# Reshaping a minibinder for FlgN

Our target is the flagellar export chaperone FlgN from Lachnospira multipara.

Here is its sequence: MENYLEILKDSLIKKIRILEEIVKIDDEQTTLFSTDKDNEDRIRETFDRKSALIDEINRMDAGFESVFEKVKEQLDNRKDEYKKEIKEMQELIKRITDLSMHIEAQEKRNKSLVNGNLSSMRKELSNAKRSTSLAKQYYSTMNKIANVDPQFMDSKR

And here is our starting minibinder: MKTDLGQDEFLDFLYYFAMDKDGKPNSKFVRLLEERNKISETKDDSDSKKKKLKILRKLIDVSEEAV

Modelled complex:
């Protein structure tokens, strides 16, 4: 018989690893948004990678609730027997919450960078009296990003 | 497509382990949860999400003390 509490713990550890990867992607995005280079394809790749990770989190979140119902049945007035494991899981949830707070701050910062880039690009396009297909494409991408809540910036599919 | 990195799935876990032996809800937990729910009803912006995460952190602390 599998230990449902261990299954929950393992899912929390996996979620932490996914969130740590998102932190890395958001750091990469900060660099990409801070550079004056034409890097639209790299930016698009970061959003595609992050979207896949978020989809995985959603599947895990649904699984967590299902397994927790079985954990409640398994524990049935025996919470004290699993006190150490429960405290370990509470620490993992705390780590996940701290990572989520960190990611929220990263995404807010990245949105500010995108908005700043849009202002600069609008001025440059106007002053040049012409634009290239690439510059218009990059501007369009940044404009879509700027219209997303900074907690989660989506990629267009 | 947007997703919420929020921690709603943990609320049942934390609530369950915040209850006493008789199954009585922890009153501090309930008040914090109600505070969190009010934020969700009014806004869904960056500042609101930050506030909800801070309350979630407090909910974790309450649940830990109960265990």
């Amino acid at each position: 018989m599998e230990n449902y509490l261990e299954i929950l713990k393992d899912s929390l550890i996996k979620k932490i690893r996914i969130l740590e990867e998102i932190v890395k992607i958001d750091d990469e995005q900060t660099t990409l948004f801070s550079t004056d280079k034409d890097n639209e394809d790299r930016i698009r790749e970061t959003f595609d990678r992050k979207s896949a990770l978020i989809d995985e989190i959603n599947r895990m979140d649904a699984g967590f609730e299902s397994v927790f119902e079985k954990v409640k049945e398994q524990l049935d007035n025996r919470k004290d027997e699993y006190k150490k494991e429960i405290k370990e899981m509470q620490e993992l949830i705390k780590r996940i919450t701290d990572l989520s707070m960190h990611i929220e701050a990263q995404e807010k910062r990245n949105k500010s960078l995108v908005n700043g880039n849009l202002s600069s690009m609008r001025k440059e396009l106007s002053n040049a009296k012409r634009s290239t297909s690439l510059a218009k494409q990059y501007y369009s991408t940044m404009n879509k990003i700027a219209n997303v809540d900074p907690q989660f910036m989506d990629s267009k599919r | 497509m947007k997703t919420d990195l929020g921690q709603d799935e943990f609320l049942d876990f934390l609530y369950y382990f915040a209850m006493d032996k008789d199954g009585k809800p922890n009153s501090k937990f309930v008040r914090l949860l109600e505070e969190r729910n009010k934020i969700s009803e009014t806004k869904d912006d960056s500042d609101s999400k930050k506030k909800k995460l801070k309350i979630l952190r407090k909910l974790i602390d309450v649940s830990e003390e109960a265990v």

Every structure and binding outcome that follows is a computer prediction, not a measurement.

## 1. Positions 10, 53 and 67

We begin by changing the binder's F to I at position 10, L to M at 53, and V to I at 67. On the target, the phenylalanine nestles among L12, F64, I93 and I96, the leucine meets S100 and M101, and the valine meets K83, I86 and K87.

Predicted affinity following these changes turns out far lower. Binder I10 reaches only target I93, and I67 loses target K87, while M53 keeps its partners. Thinner hydrophobic packing may contribute, but we cannot separate the changes.

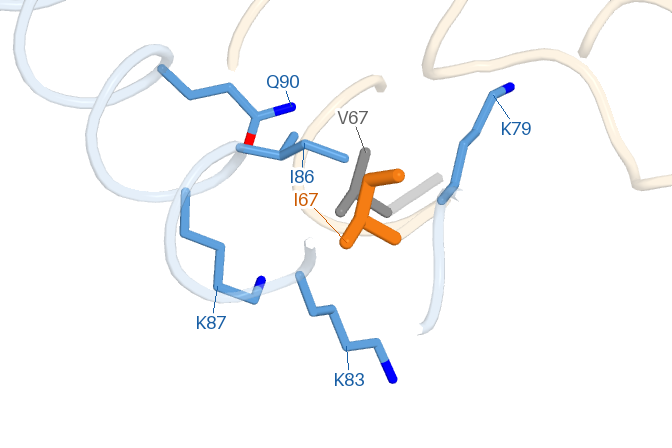
V to I at position 67 near target K83, I86 and K87, with the old side chain gray, the new one orange and target residues blue. The close-ups each come from a single predicted structure, whose polar contacts are dashed; some don't hold up in repeat predictions, and the text doesn't count them.

## 2. Positions 7 and 49

From the start again, we try Q to N at position 7 and K to R at 49. The glutamine, in a loop, hydrogen-bonds to target S100; the lysine, in helix 3, just grazes target E104.

We evaluate the pair, and it helps predicted binding. Binder N7 hydrogen-bonds to target K15 as well as S100, and R49 forms a salt bridge with target E104. Either polar addition could explain the gain. We carry both forward as the best design so far.

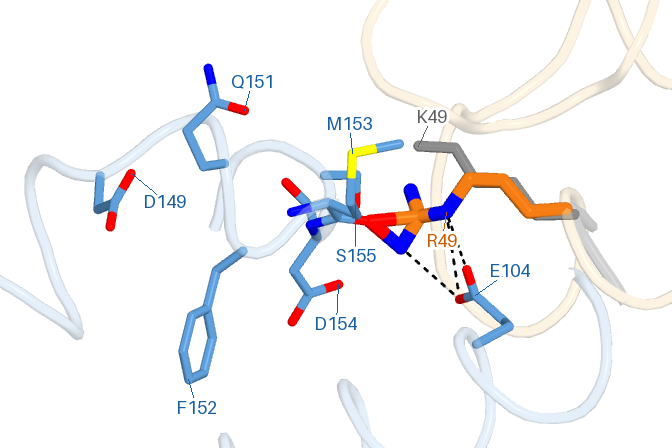
K to R at position 49, with target E104, F152 and D154.

## 3. Positions 10, 45 and 46

Next come F to R at position 10, D to E at 45, and S to K at 46. The phenylalanine occupies its hydrophobic patch, the aspartate has no lasting partner, and the serine hydrogen-bonds to target E104.

In this variant, predicted recognition of the target is far poorer. Binder R10 sits near target K15, and K46 trades its hydrogen bond for a place near target K111. Both put positive charge beside positive charge, a plausible penalty.

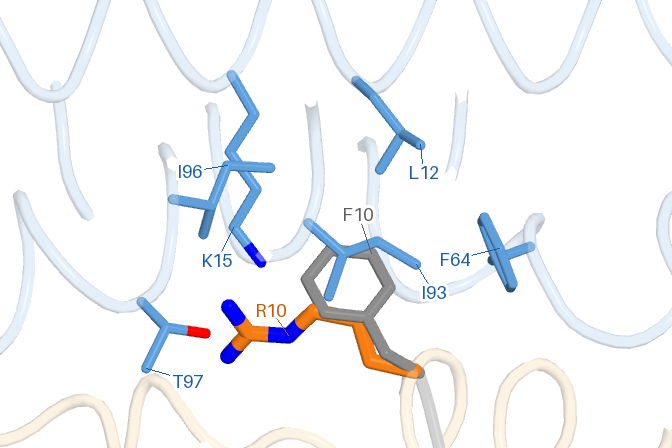
F to R at position 10, among target L12, K15, F64 and I93.

## 4. Positions 9 and 10

Now take E to F at position 9 and F to Y at 10. Beside the phenylalanine's patch, the glutamate forms a salt bridge with target K15 and lies against D61, F64 and E65.

Computed affinity comes out about unchanged. Binder Y10 keeps the hydrophobic contacts and hydrogen-bonds to target K15 and D61, while F9 gives up the salt bridge. Gains and losses may cancel, and we keep neither change.

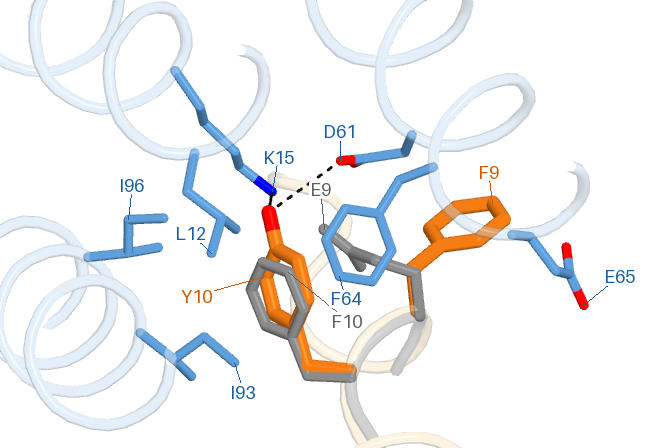
E to F at position 9 and F to Y at 10, with target K15, D61 and F64.

## 5. Positions 12, 49 and 54

Here we have D to E at position 12, R to K at 49, and K to R at 54. The aspartate touches target F68 and pairs with K72, the arginine pairs with target E104, and the lysine brushes target M101.

When evaluated, this set badly hurts predicted binding. The salt bridges to target K72 and E104 disappear, and the binder shifts. Every charge is preserved, so side-chain length and shape probably matter too.

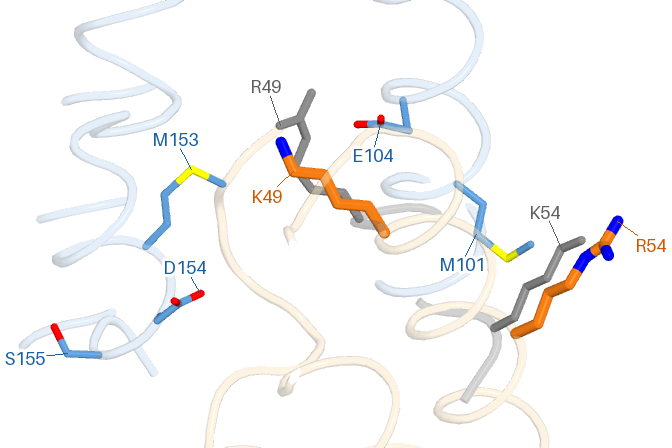
R to K at position 49 and K to R at 54, with target M101 and E104.

## 6. Positions 64 and 67

At the binder's tail, we change E to S at position 64 and V to Y at 67. The glutamate pairs with target K94 but lies near the acidic E91; the valine rests on target K83, I86 and K87.

Modelled recognition in this variant stays about level. Binder S64 hydrogen-bonds to target Q90, and Y67 to the backbone of target K79, perhaps offsetting the lost salt bridge. The best design so far stands.

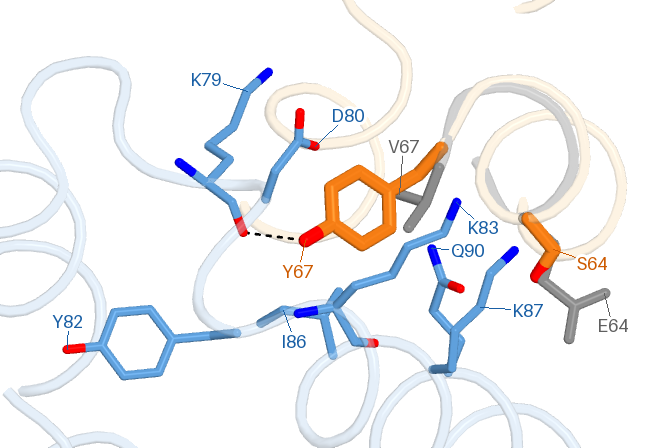
E to S at position 64 and V to Y at 67, with target K79, K83 and Q90.

## 7. Positions 10, 14 and 60

Consider F to Q at position 10, L to F at 14, and I to M at 60. All the original side chains touch target I93, the leucine only lightly.

Predicted affinity turns out much lower. Binder Q10 hydrogen-bonds to target K15 but loses L12, F64 and I96, while F14 settles on target I93 and M60 adds target T97. A polar amide in a hydrophobic patch is a reasonable suspect, though it is not tested alone.

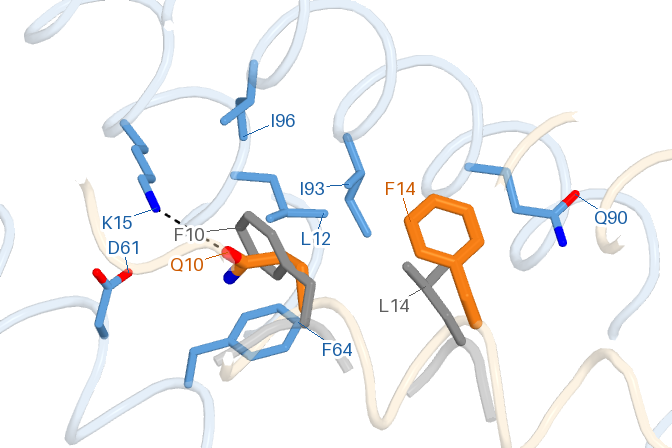
F to Q at position 10 and L to F at 14, with target K15, F64 and I93.

## 8. Positions 10 and 17

What about F to W at position 10 and F to M at 17? The first ring sits by target F64 and I93, the second against target F68, L75, K79 and I86.

We evaluate this pair, and it hurts predicted binding. Binder W10 keeps the old partners and adds target K15, while M17 loses target F68. The hydrogen bond from binder N7 to target S100 also goes, so the bulkier ring may disturb the neighboring loop.

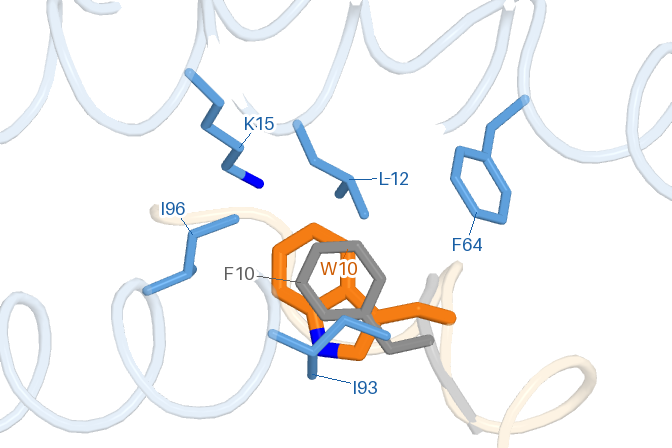
F to W at position 10, among target L12, K15, F64 and I96.

## 9. Positions 16 and 17

Staying in helix 1, we change Y to D at position 16 and F to I at 17. Between them, these rings cover target F68, K72, L75, K79 and I86.

In this variant, predicted recognition is essentially intact. Binder D16 forms a salt bridge with target K72, and I17 retains only target I86. The charge pair may make up for lost packing, but neither change is carried forward.

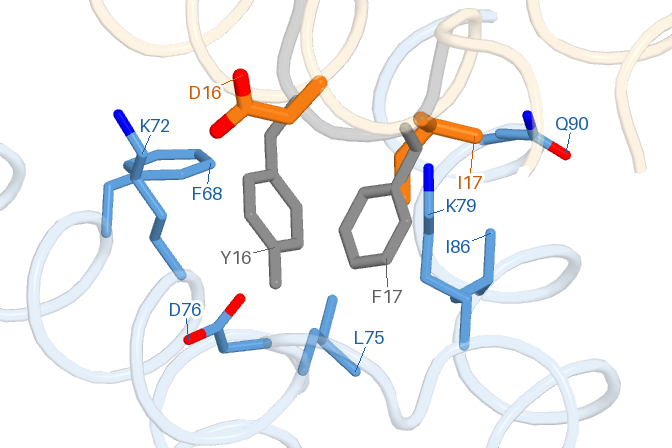
Y to D at position 16 and F to I at 17, with target F68, K72 and I86.

## 10. Positions 1, 9 and 17

Now we try M to N at position 1, E to V at 9, and F to G at 17. The methionine has no steady partner, the glutamate pairs with target K15, and the ring lies by target L75 and I86.

Computed affinity ends up about the same, so we keep none of these. The salt bridge and ring packing go, but the binder shifts, and its backbone at L5 and G6 hydrogen-bonds to target K15. That rearrangement may compensate.

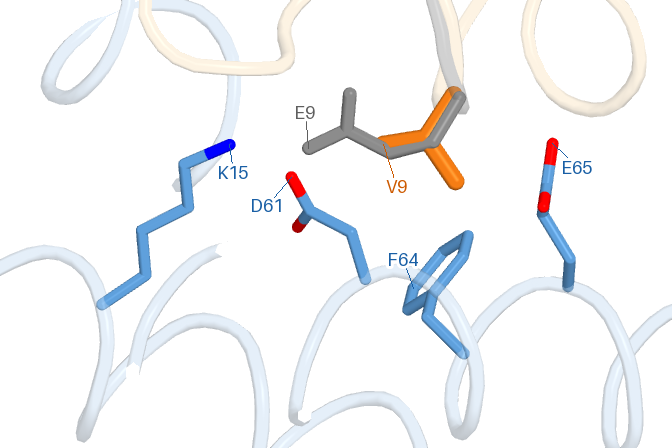
E to V at position 9, with target K15, D61, F64 and E65.

## 11. Positions 2, 14 and 57

This variant has K to L at position 2, L to M at 14, and R to K at 57. The lysine skims target N58, the leucine skims target I93, and the arginine lies along target K94 while pairing with D98.

On evaluation, the combination hurts predicted binding severely. Binder K57 still pairs with target D98, M14 has no lasting contact, and binder D61 gains a salt bridge to target K94. These contacts do not explain the drop.

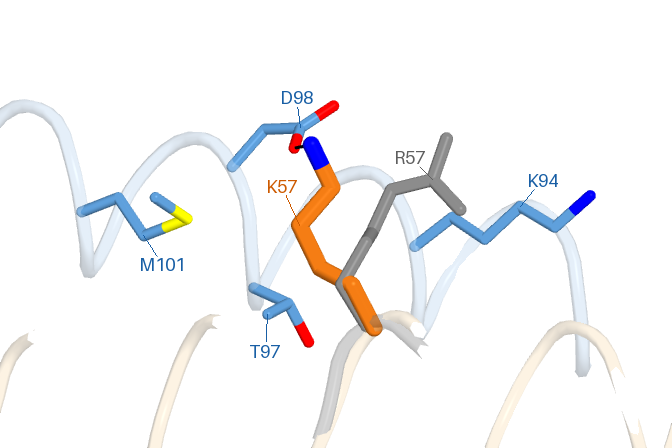
R to K at position 57, with target K94, T97, D98 and M101.

## 12. Positions 9 and 53

Next are E to L at position 9, which pairs with target K15, and L to K at 53, which rests on target S100 and M101.

Here, modelled recognition is far poorer. Binder L9 keeps its packing without the salt bridge. Binder K53 pairs with target E104, but D47 loses its pairing with target K108. Since other hydrophobic residues at position 9 have been tolerated, suspicion leans toward the new charge at 53.

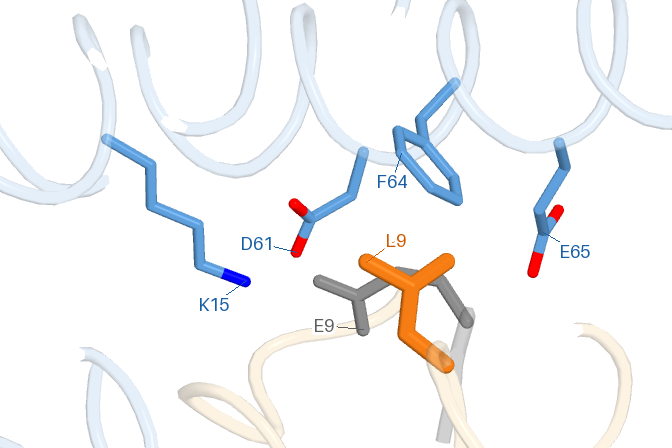
E to L at position 9, with target K15, D61, F64 and E65.

## 13. Positions 16, 44 and 64

We revisit Y to D at position 16, now with D to T at 44 and E to D at 64. The tyrosine covers target F68, K72, L75 and K79, the aspartate has no regular contact, and the glutamate pairs with target K94.

Predicted affinity turns out far lower. This time binder D16 sits near the acidic target D76 without a salt bridge to K72, and D64 switches to target K87. The effect of aspartate at 16 may depend on its neighbors, or the shorter acid at 64 may be costly.

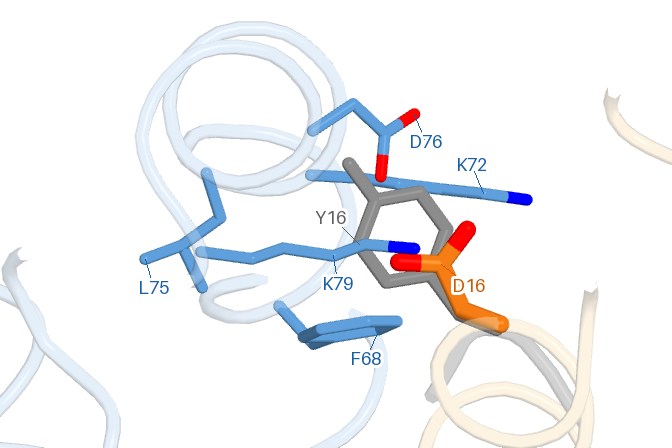
Y to D at position 16, with target K72, D76 and K79.

## 14. Positions 10 and 16

Take F to M at position 10 and Y to I at 16. These rings contact the target around F64 and F68, respectively.

We evaluate the pair, and it sharply hurts computed binding. Binder M10 loses target L12 and F64, I16 loses target K72, and the binder's unchanged F13 and F17 shed contacts too. Removing both rings may loosen helix 1 as a whole.

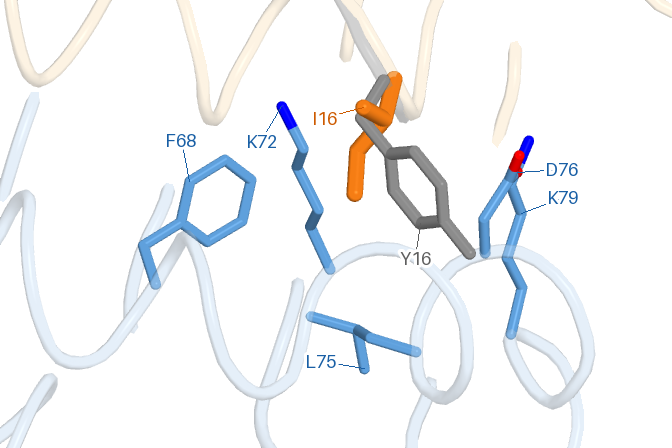
Y to I at position 16, with target F68, K72 and L75.

## 15. Positions 9, 17 and 45

Now come E to D at position 9, F to G at 17, and D to A at 45. The glutamate pairs with target K15, the ring lies by target L75 and I86, and the aspartate has no stable partner.

Predicted recognition in this variant is far poorer. The binder cannot be placed reliably, so we have no contacts to interpret. Glycine at 17 has been tolerated in other company, which suggests it is not the sole cause.

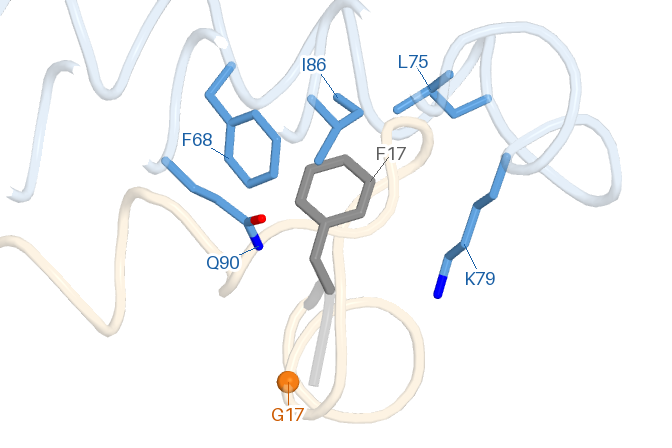
F to G at position 17, with the variant overlaid on the earlier design's pose, near target F68, L75 and I86.

## 16. Positions 10 and 56

Suppose we change F to V at position 10 and L to N at 56. The ring contacts target L12, F64, I93 and I96, and the leucine contacts target T97.

Expected affinity proves about unchanged, and we keep neither change. Binder V10 holds target F64 and I93, while N56 hardly reaches target T97. So a ring at 10 seems not to be essential, though the contacts do not clearly explain why this variant is tolerated.

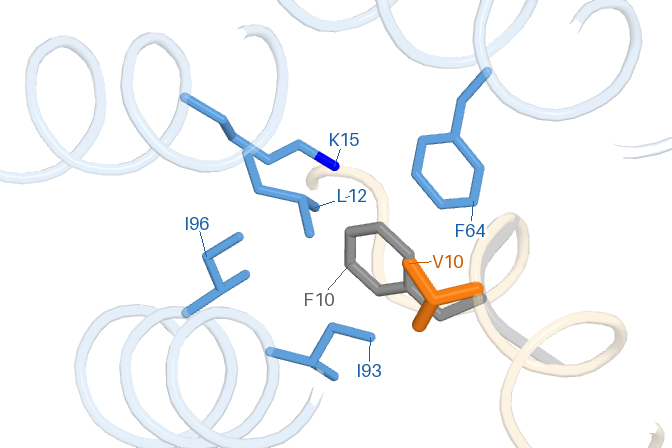
F to V at position 10, among target L12, F64, I93 and I96.

## 17. Positions 4, 50 and 64

Here we try D to F at position 4, K to M at 50, and E to Q at 64. The first two have no steady hold on the target; the glutamate pairs with target K94 but sits near E91.

When evaluated, these changes help predicted binding. Binder F4 reaches the target's hydrophobic I22, I54 and I57, M50 lies against target M101 and E104, and Q64 hydrogen-bonds to target E91. New packing and relief of charge repulsion could each contribute. All three enter the best design so far.

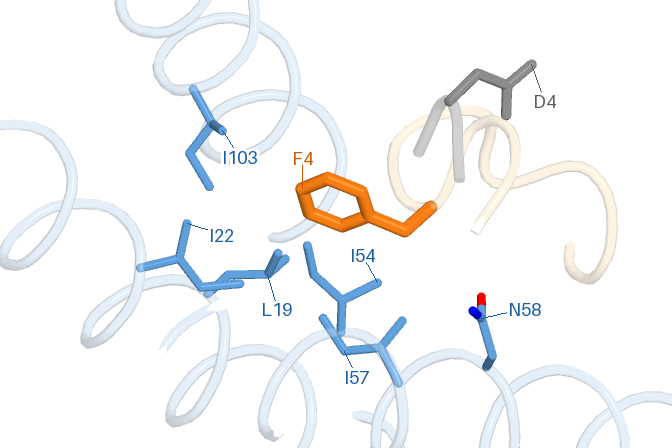
D to F at position 4, with the old binder overlaid on the new pose, near target I22, I54 and I57.

## 18. Positions 1, 13 and 60

From there, we change M to L at position 1, F to I at 13, and I to F at 60. The methionine has no settled contact, the ring meets target F64, F68, M89 and I93, and the isoleucine meets target I93, K94 and T97.

In this variant, predicted recognition is far poorer. Binder I13 retains only target F68, and F60 lies against target Q90, E91 and K94. Both leave target I93, so weaker central packing is a likely cause.

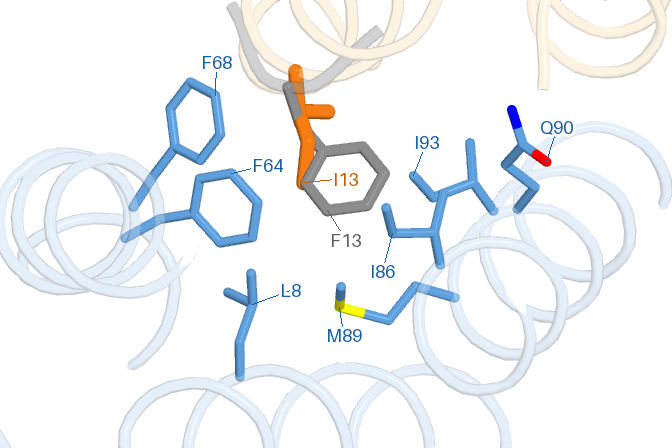
F to I at position 13, with target F64, F68, M89 and I93.

## What FlgN wants from a binder

The overall best is variant 17, predicted to bind far better than the start, with a confidently modelled interface. It carries D to F at position 4, Q to N at 7, K to R at 49, K to M at 50, and E to Q at 64.

Here is its sequence: MKTFLGNDEFLDFLYYFAMDKDGKPNSKFVRLLEERNKISETKDDSDSRMKKLKILRKLIDVSQEAV

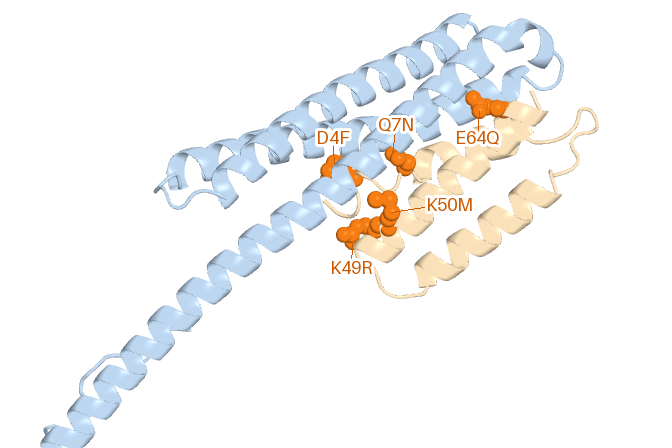
The whole final complex, with the target pale blue, the binder pale orange, and side chains that differ from the start as orange spheres.

The predictions favor a hydrophobic center, with binder F10, F13 and I60 gathered around target I93, and the rings also covering target F64. Binder Y16 and F17 extend this face toward target L75, though some combinations tolerate replacing them. The best design adds an aromatic at 4 for target I22, I54 and I57, and methionine at 50 beside leucine at 53 for target M101.

Around that center, they favor well-matched polar groups: asparagine at 7 for target K15 and S100, aspartate at 12 for target K72, arginines at 49 and 57 for target E104 and D98, and glutamine at 64 for target E91.

Because the changes always come in groups, each preference is an inference. With that caution, the predictions argue against charged or strongly polar residues at 10, lysine at 46 or 53, thinning the central packing, and assuming that a swap is harmless because it preserves charge.